User: An arginine sits on a strand of my target, fluoroacetyl-CoA thioesterase, with glutamates nearby. What does an antibody Fv need to fit there?

Target: MDRQLNVGIQGEARLTVDESNTAIAHGSGTVSVLATPALIALLENAAQNSVAPFLEAGNTTVGTMVNIKHLAATPVGLNVVAVSRLTELDGRRLVFEVEARDEVEVVATGVHERFIIKADSFMKRAANKSKS

Starting Fv: VH: EVQLVESGGGLVQPGGSLRLSCAASGFTFSLYEMSWVRQAPGKGLEWVSVITSRGNTNYADSVKGRFTISRHNSKNTLYLQMNSLRAEDTAVYYCARFLIITDVWGQGTTVTVSS VL: DIVMTQSPSFLSASVGDRVTITCRASQGTNNPVAWYQQKPGKAPKLLIYANSNLASGVPSRFSGSGSGTEFTLTISSLQPEDFATYYCQQLDNKGKYTFGQGTKLEIK

Predicted complex (target, then binder):
């Protein structure tokens, strides 16, 4: 493979459900199962990691849209794997299909969008919000 | 339950046209890319076309210019318009959603192109 | 376009045998390969995703490996229910899917 980003690139990220990533720990529920926000973060991680090696130096991606369904609960102690596939590349805009499963069943499916940014320029614009 | 159901196959003469439909249920159809795959009698699988969630399309060289994939998101329906049909287009046509961990296939609909 | 060439195209083997099917891509990409099983009169069933991962409900006697231009599907101890045609599949870097021509596996 050359250095160019292309449709079809896949990524993966894993976690083990523990007390730090439950709905209770995230304040998003009252039960000891994997929190939806933590699952979303895992899905974003899969997508981010999949394209990072192909970006120009100084560039990264930021998430701009998440549309997923969290289909099943995963209790503390089980492993979850998130996977991503780049389905569209439109300039700096990236569209991914994403899925996750635990050891029993698929627990998430959806679409995620990211945008390629120059890290220095992006951080300068963000930091300007703190100046007034 | 995720389901895909094809329809619209039949017997058609060379040079004729058919439109295939694929009814989707059990998932948010508008979010996902969708494909058509065909299989001629006694032959292997041949991918035909894909349409992305944003409407971008791609085609196998064997059908480019003759077939048009489309979707109607509010009806949860995928289409394949087949024009200028040839004998070699005779096949079972499958509607499919290819994800990473899972995929879904319909049962197929048969197109026969014969004089 | 990428062409996926499987070998062998036909294979006859006995229950208990180890079987290896190879899929070779005409060009290398960073994109992974999936493997499908198809029985007569049925739609294909996903066996292996992302080169080496078992799909849900697939027995552990199936395994996949490979990268670049060469990918393999292995059945470690062939069972009677494994007679079928097997296909590799790849999404290429132009957004087109490609299937191998298939390998028909018959049980003696």
């Amino acid at each position: 493979m050359d250095r160019q980003l292309n449709v079809g690139i896949q990524g993966e990220a894993r976690l083990t459900v523990d007390e730090s990533n439950t709905a209770i720990a995230h304040g998003s529920g009252t039960v000891s199962v994997l929190a939806t926000p933590a699952l979303i973060a895992l899905l974003e991680n899969a997508a981010q990691n999949s394209v990072a090696p192909f970006l120009e130096a100084g560039n990264t991606t930021v998430g701009t849209m998440v549309n997923i369904k969290h289909l099943a609960a995963t209790p503390v102690g089980l492993n979850v794997v998130a996977v991503s596939r780049l389905t569209e590349l439109d300039g700096r805009r990236l569209v991914f299909e994403v899925e996750a499963r635990d050891e029993v069943e698929v627990v998430a499916t959806g679409v995620h969008e990211r945008f390629i940014i120059k890290a220095d320029s992006f951080m300068k614009r963000a930091a300007n919000k703190s100046k007034s | 339950e995720v389901q895909l159901v094809e329809s619209g196959g039949g017997l058609v003469q060379p040079g004729g046209s058919l439109r295939l439909s694929c009814a989707a249920s059990g998932f948010t159809f508008s979010l996902y890319e969708m494909s058509w795959v065909r299989q001629a009698p006694g032959k292997g699988l041949e991918w035909v076309s894909v349409i992305t969630s944003r409407g971008n399309t791609n085609y196998a060289d064997s059908v480019k210019g003759r077939f048009t994939i489309s979707r109607h998101n509010s009806k949860n329906t995928l289409y394949l318009q087949m024009n200028s049909l040839r004998a070699e287009d005779t096949a079972v046509y499958y509607c499919a959603r290819f994800l990473i961990i899972t995929d879904v296939w319909g049962q197929g609909t048969t197109v026969t192109v014969s004089s | 376009d990428i062409v996926m060439t499987q070998s062998p195209s036909f294979l006859s083997a006995s229950v208990g045998d180890r079987v290896t099917i190879t899929c070779r891509a005409s060009q290398g990409t960073n994109n992974p390969v999936a493997w499908y099983q198809q029985k007569p009169g049925k739609a294909p069933k996903l066996l292996i995703y992302a080169n080496s991962n078992l799909a849900s409900g697939v027995p552990s006697r199936f395994s996949g490996s490979g990268s670049g231009t060469e990918f393999t599907l292995t059945i470690s101890s062939l069972q009677p229910e494994d007679f079928a045609t097997y296909y590799c599949q790849q999404l290429d870097n132009k957004g087109k899917y490609t299937f191998g021509q298939g390998t028909k596996l018959e049980i003696k």

Model: That is Arg85, which pairs with VH Glu33 and hydrogen-bonds to VL Tyr97 and the VH Phe98 backbone. All structures and binding effects here are computed estimates, with no experiment behind them. Numbering is sequential along each chain, and residues without a VH or VL label are the target's.

User: What happens in the first round, with VH Y32F and VH I101L?

Model: The prediction is a large loss. Phenylalanine lacks the hydroxyl of VH Tyr32, which hydrogen-bonds to Thr109 and the Gly110 backbone. Leucine shifts the branching of VH Ile101, which rests against Val83, Glu99 and Arg101. The variant has no reliable pose, so either mutation could be responsible.

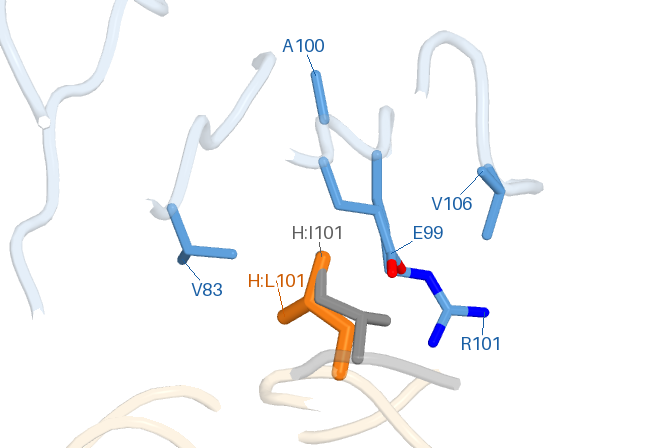
VH I101L near target Val83, Glu99 and Arg101, with the old side chain gray, the new one orange and target residues blue. These views use one predicted model apiece and draw its polar contacts as dashes; the discussion ignores those that don't recur across predictions.

User: What about VH L31Q with VH F98Y?

Model: A large predicted loss follows. Glutamine makes the VH Leu31 contact with Asn67 more polar, while tyrosine adds a hydroxyl to VH Phe98. That residue bonds to Arg85 through its backbone, and without a dependable model the cause stays unclear.

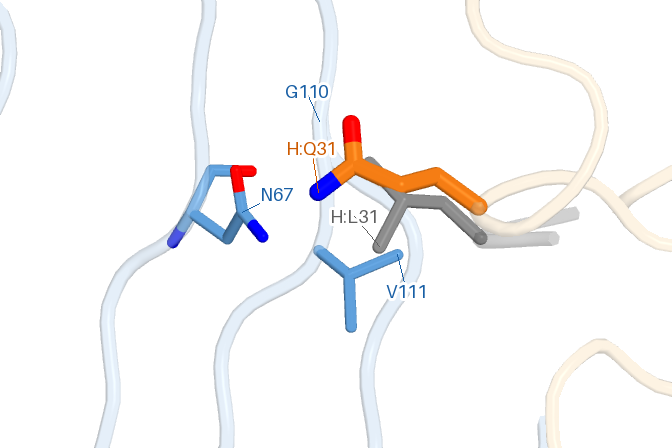
VH L31Q overlaid on the earlier pose, near target Asn67 and Val111.

User: And VH E33W with VL N31Y?

Model: Predicted binding falls sharply. Tryptophan cannot keep VH Glu33's salt bridge to Arg85, and tyrosine replaces VL Asn31, which hydrogen-bonds to Asn6 and the backbones of Val7 and Ile9. The rings may crowd these polar spots, though no trustworthy pose shows it.

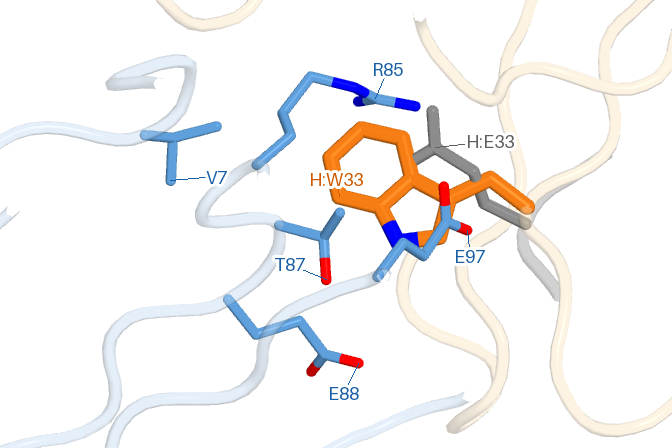
VH E33W overlaid on the earlier pose, near target Arg85 and Glu97.

User: How do VH R54Q and VL G95V fare?

Model: They bring a large predicted loss. Neutral glutamine gives up VH Arg54's salt bridge to Glu113, although it also removes a like charge beside Arg93. VL Gly95 only grazes Val7, and valine could restrict its loop. The new contacts cannot be placed reliably.

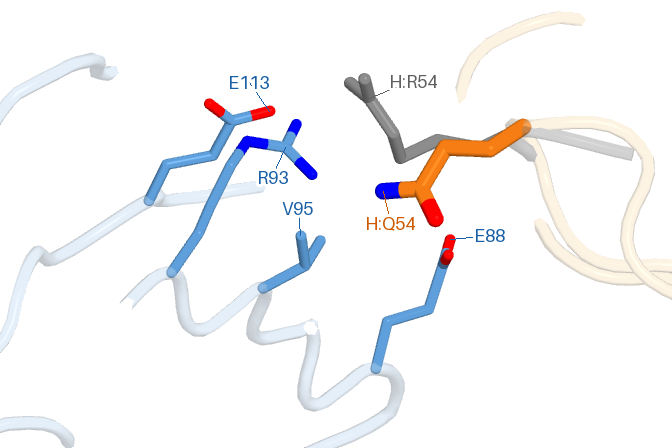
VH R54Q overlaid on the earlier pose, near target Arg93 and Glu113.

User: Suppose we make VH L99F and VH I100Y?

Model: Expect a large loss. VH Leu99 lies against Glu97 and Glu99, and VH Ile100 against Gln10, Val83, Ser84 and Arg85. Aromatic rings may be too bulky this close to the strands, but the pose is uncertain.

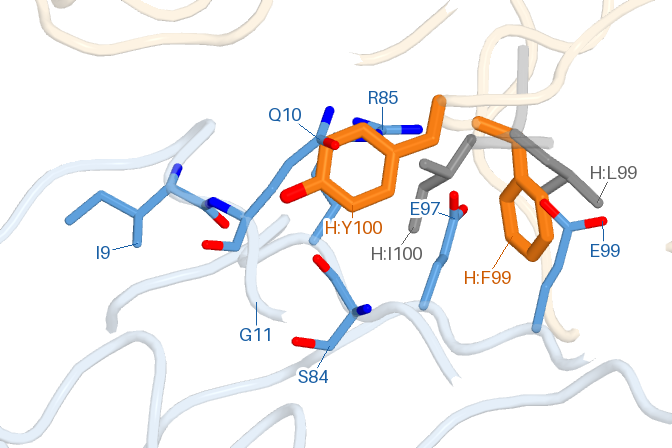
VH L99F and I100Y overlaid on the earlier pose, near target Gln10, Arg85 and Glu99.

User: What do VL P32A and VL Y97S do?

Model: The predicted loss is large, with no settled pose. Alanine removes the proline ring touching Gln10, and serine is probably too short to reproduce the tyrosine's hydrogen bond to Arg85.

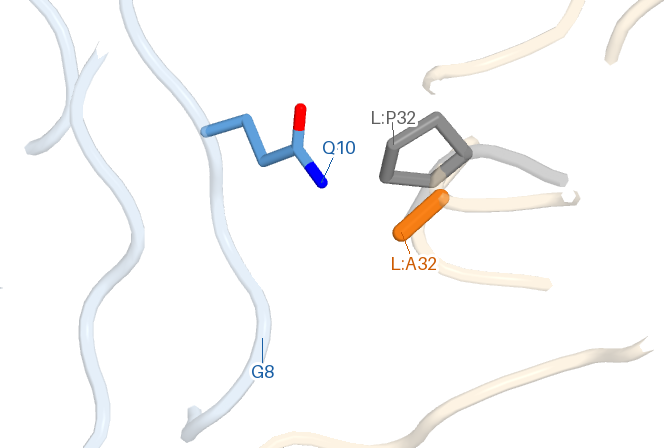
VL P32A overlaid on the earlier pose, near target Gly8 and Gln10.

User: How about VL Y49W with VL G95L?

Model: This pair scores as a large predicted loss. Framework VL Tyr49 only brushes Arg101, and VL Gly95 hardly meets Val7, so the old contacts explain little and the new ones are unresolved. Added bulk might disturb the Fv itself.

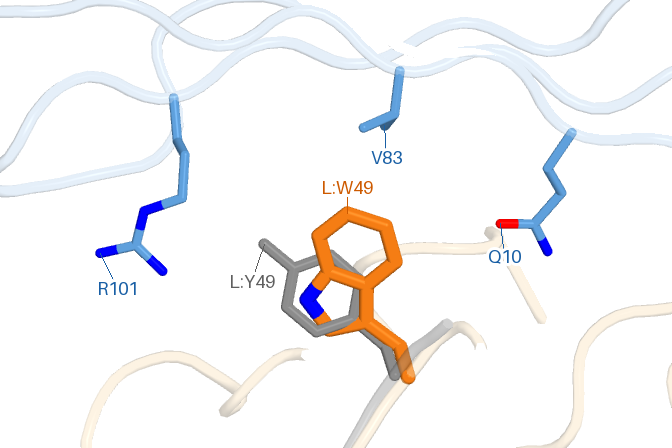
VL Y49W overlaid on the earlier pose, near target Val83 and Arg101.

User: And VH E33D with VL N31L?

Model: A large loss is predicted. The shorter VH Asp33 loses the Arg85 salt bridge and the backbone bond to Glu97, yet stays near Glu97's like charge, which suggests uncompensated repulsion. VL Leu31 touches Gly8 and Ile9 but makes none of asparagine's hydrogen bonds.

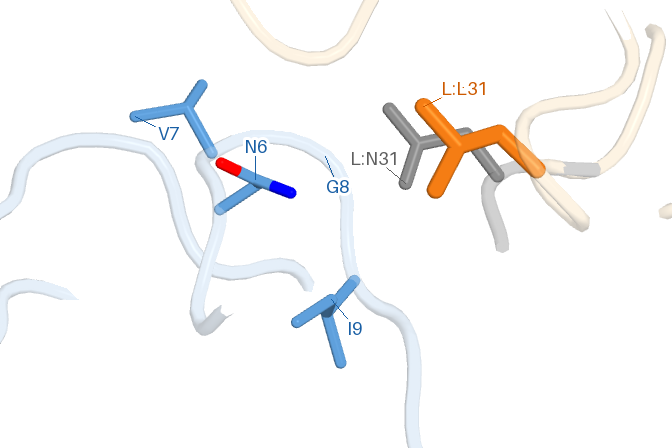
VL N31L near target Asn6, Val7, Gly8 and Ile9.

User: What comes of VH I100V and VH D103T?

Model: A predicted gain, and this becomes the running best. The smaller VH Val100 lets go of Ser84 but keeps Gln10, Val83, Arg85 and its backbone bond to Glu99. VH position 103 has no stable target contact before or after, while VL Asn30 gains a hydrogen bond to Asn6. A snugger fit or the removed negative charge could help; the mutations are not tested separately.

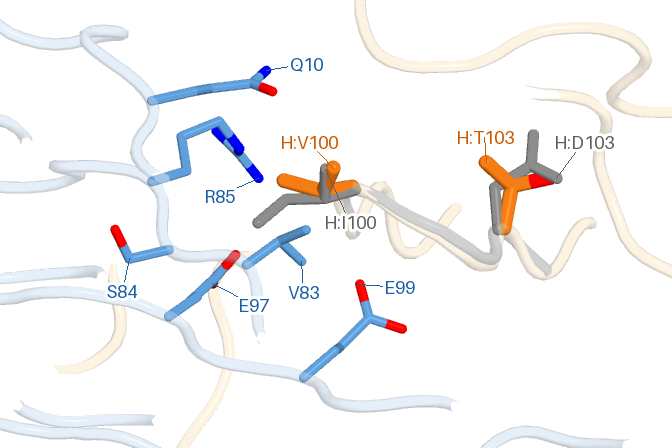
VH I100V and D103T, with target Gln10, Val83, Arg85 and Glu99.

User: On that design, what about VH L99Y and VL D92E?

Model: The result is a large predicted loss, without a credible pose. Again a ring replaces VH Leu99 against Glu97 and Glu99, hinting at limited room. However, lengthening VL Asp92, which just skims Val7, could also matter.

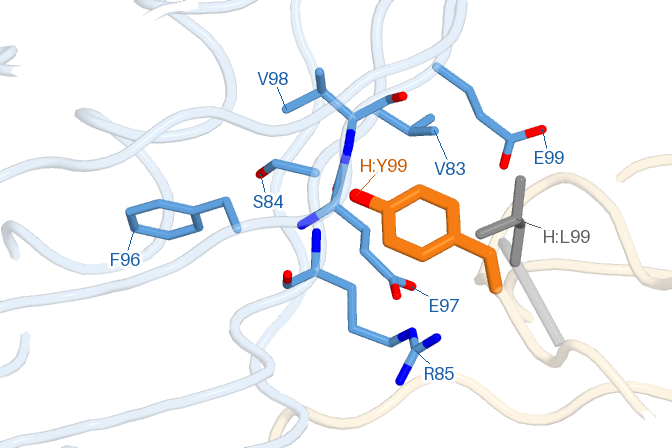
VH L99Y overlaid on the earlier pose, near target Glu97 and Glu99.

User: And VL P32D with VL N93R?

Model: Modelled binding suffers a large loss. Aspartate replaces the rigid proline against Gln10, and a long arginine replaces the asparagine against Asn6. These charges may suit their neutral partners poorly, but no firm pose supports that.

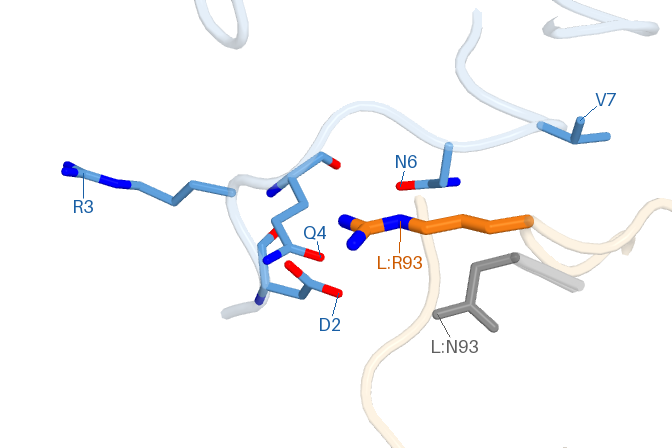
VL N93R overlaid on the earlier pose, near target Asn6 and Val7.

User: What happens with VH E33R and VH M34I?

Model: They give a predicted gain and join the running best. VH Arg33 forms a salt bridge with Glu97 and leans on Thr87, though it now shares its charge with nearby Arg85. Pairing with Glu97 may be the better trade, but VH Ile34, which like the methionine makes no lasting target contact, could contribute indirectly.

Elsewhere, VH Tyr32 picks up Val111 and VL Asn93 bonds to the Val7 backbone. Hydrogen bonds disappear from VH Tyr32 to Thr109, and from VH Thr52 and the VH Arg54 backbone to Glu88.

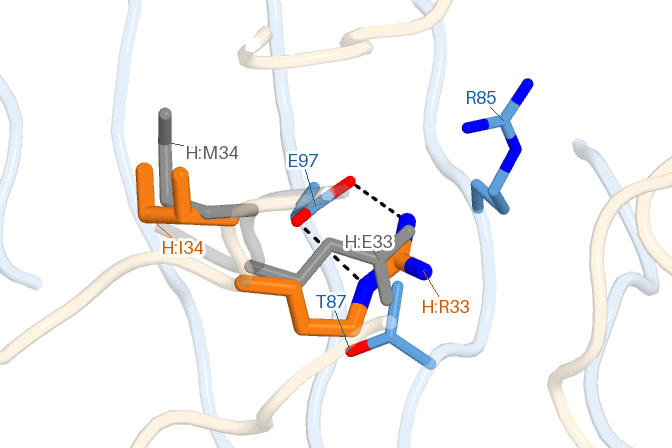
VH E33R and M34I, with target Arg85, Thr87 and Glu97.

User: How do VH L31F and VH T102N compare?

Model: They show a large predicted loss. VH Phe31 keeps Asn67 and reaches Val111, but VH Tyr32 stops packing against Gly110 and Val111, perhaps displaced, while regaining its Thr109 bond. VH Asn102 keeps the backbone bond to Glu99 but lacks threonine's side-chain bond there and its Val106 contact. VH Arg54 also loses a salt bridge to Asp90.

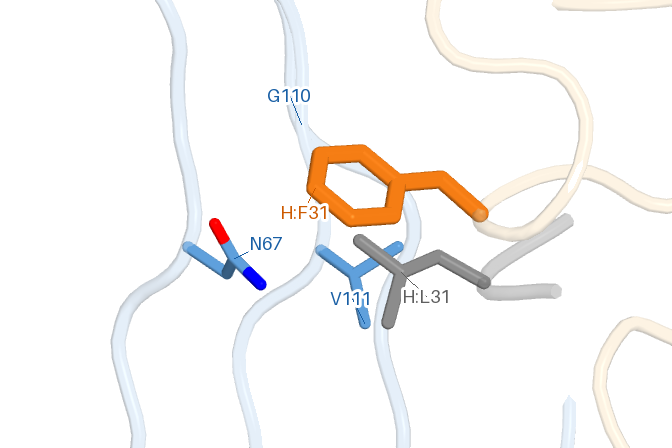
VH L31F near target Asn67, Gly110 and Val111.

User: And VH N56S with VL N31S?

Model: Predicted binding is essentially unchanged, so the running best stays. VH Ser56 drops a marginal touch on Glu88. VL Ser31 still meets Gly8, but it and VL Asn93 lose their bonds to the Val7 backbone, while VL Asn30 gains contact with Phe54. Those bonds appear dispensable here.

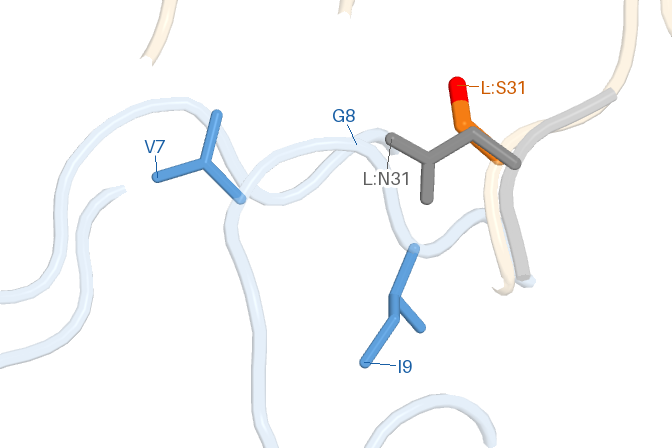
VL N31S near target Val7, Gly8 and Ile9.

User: Which design is best overall?

Model: The one carrying VH E33R, M34I, I100V and D103T, a large predicted gain over the start, with a confidently modelled interface.

Final Fv: VH: EVQLVESGGGLVQPGGSLRLSCAASGFTFSLYRISWVRQAPGKGLEWVSVITSRGNTNYADSVKGRFTISRHNSKNTLYLQMNSLRAEDTAVYYCARFLVITTVWGQGTTVTVSS VL: DIVMTQSPSFLSASVGDRVTITCRASQGTNNPVAWYQQKPGKAPKLLIYANSNLASGVPSRFSGSGSGTEFTLTISSLQPEDFATYYCQQLDNKGKYTFGQGTKLEIK

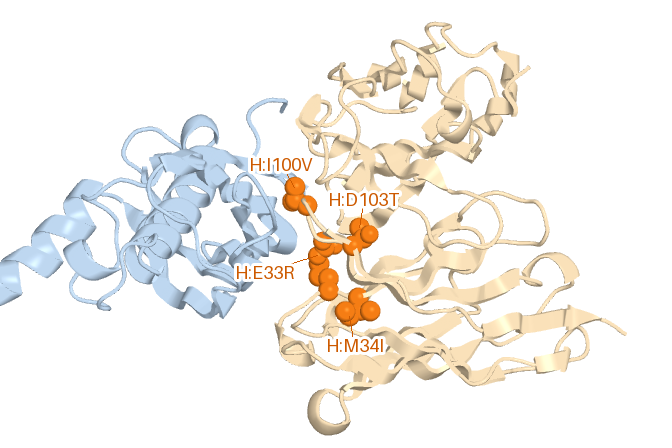
The final complex, with the target pale blue, the binder pale orange and side chains that differ from the start as orange spheres.

User: So what does this target want?

Model: The predictions favor compact aliphatic side chains at VH 99 to 101, over the strands bearing Val83, Arg85 and Glu99. Backbone bonds from VH 100 to 102 hold Glu99, joined by the VH Thr102 hydroxyl. Arginines at VH 33 and 54 pair with Glu97 and Asp90, VH Tyr32 meets Gly110, and VL Tyr97 bonds to Arg85. Near Gly8, VL 31 accepts a small polar residue.

They disfavor added bulk at VH 31, 99 and 100 or VL 95, aspartate or tryptophan at VH 33, and replacing VL Pro32. Since every round pairs mutations, each single-position preference remains an inference.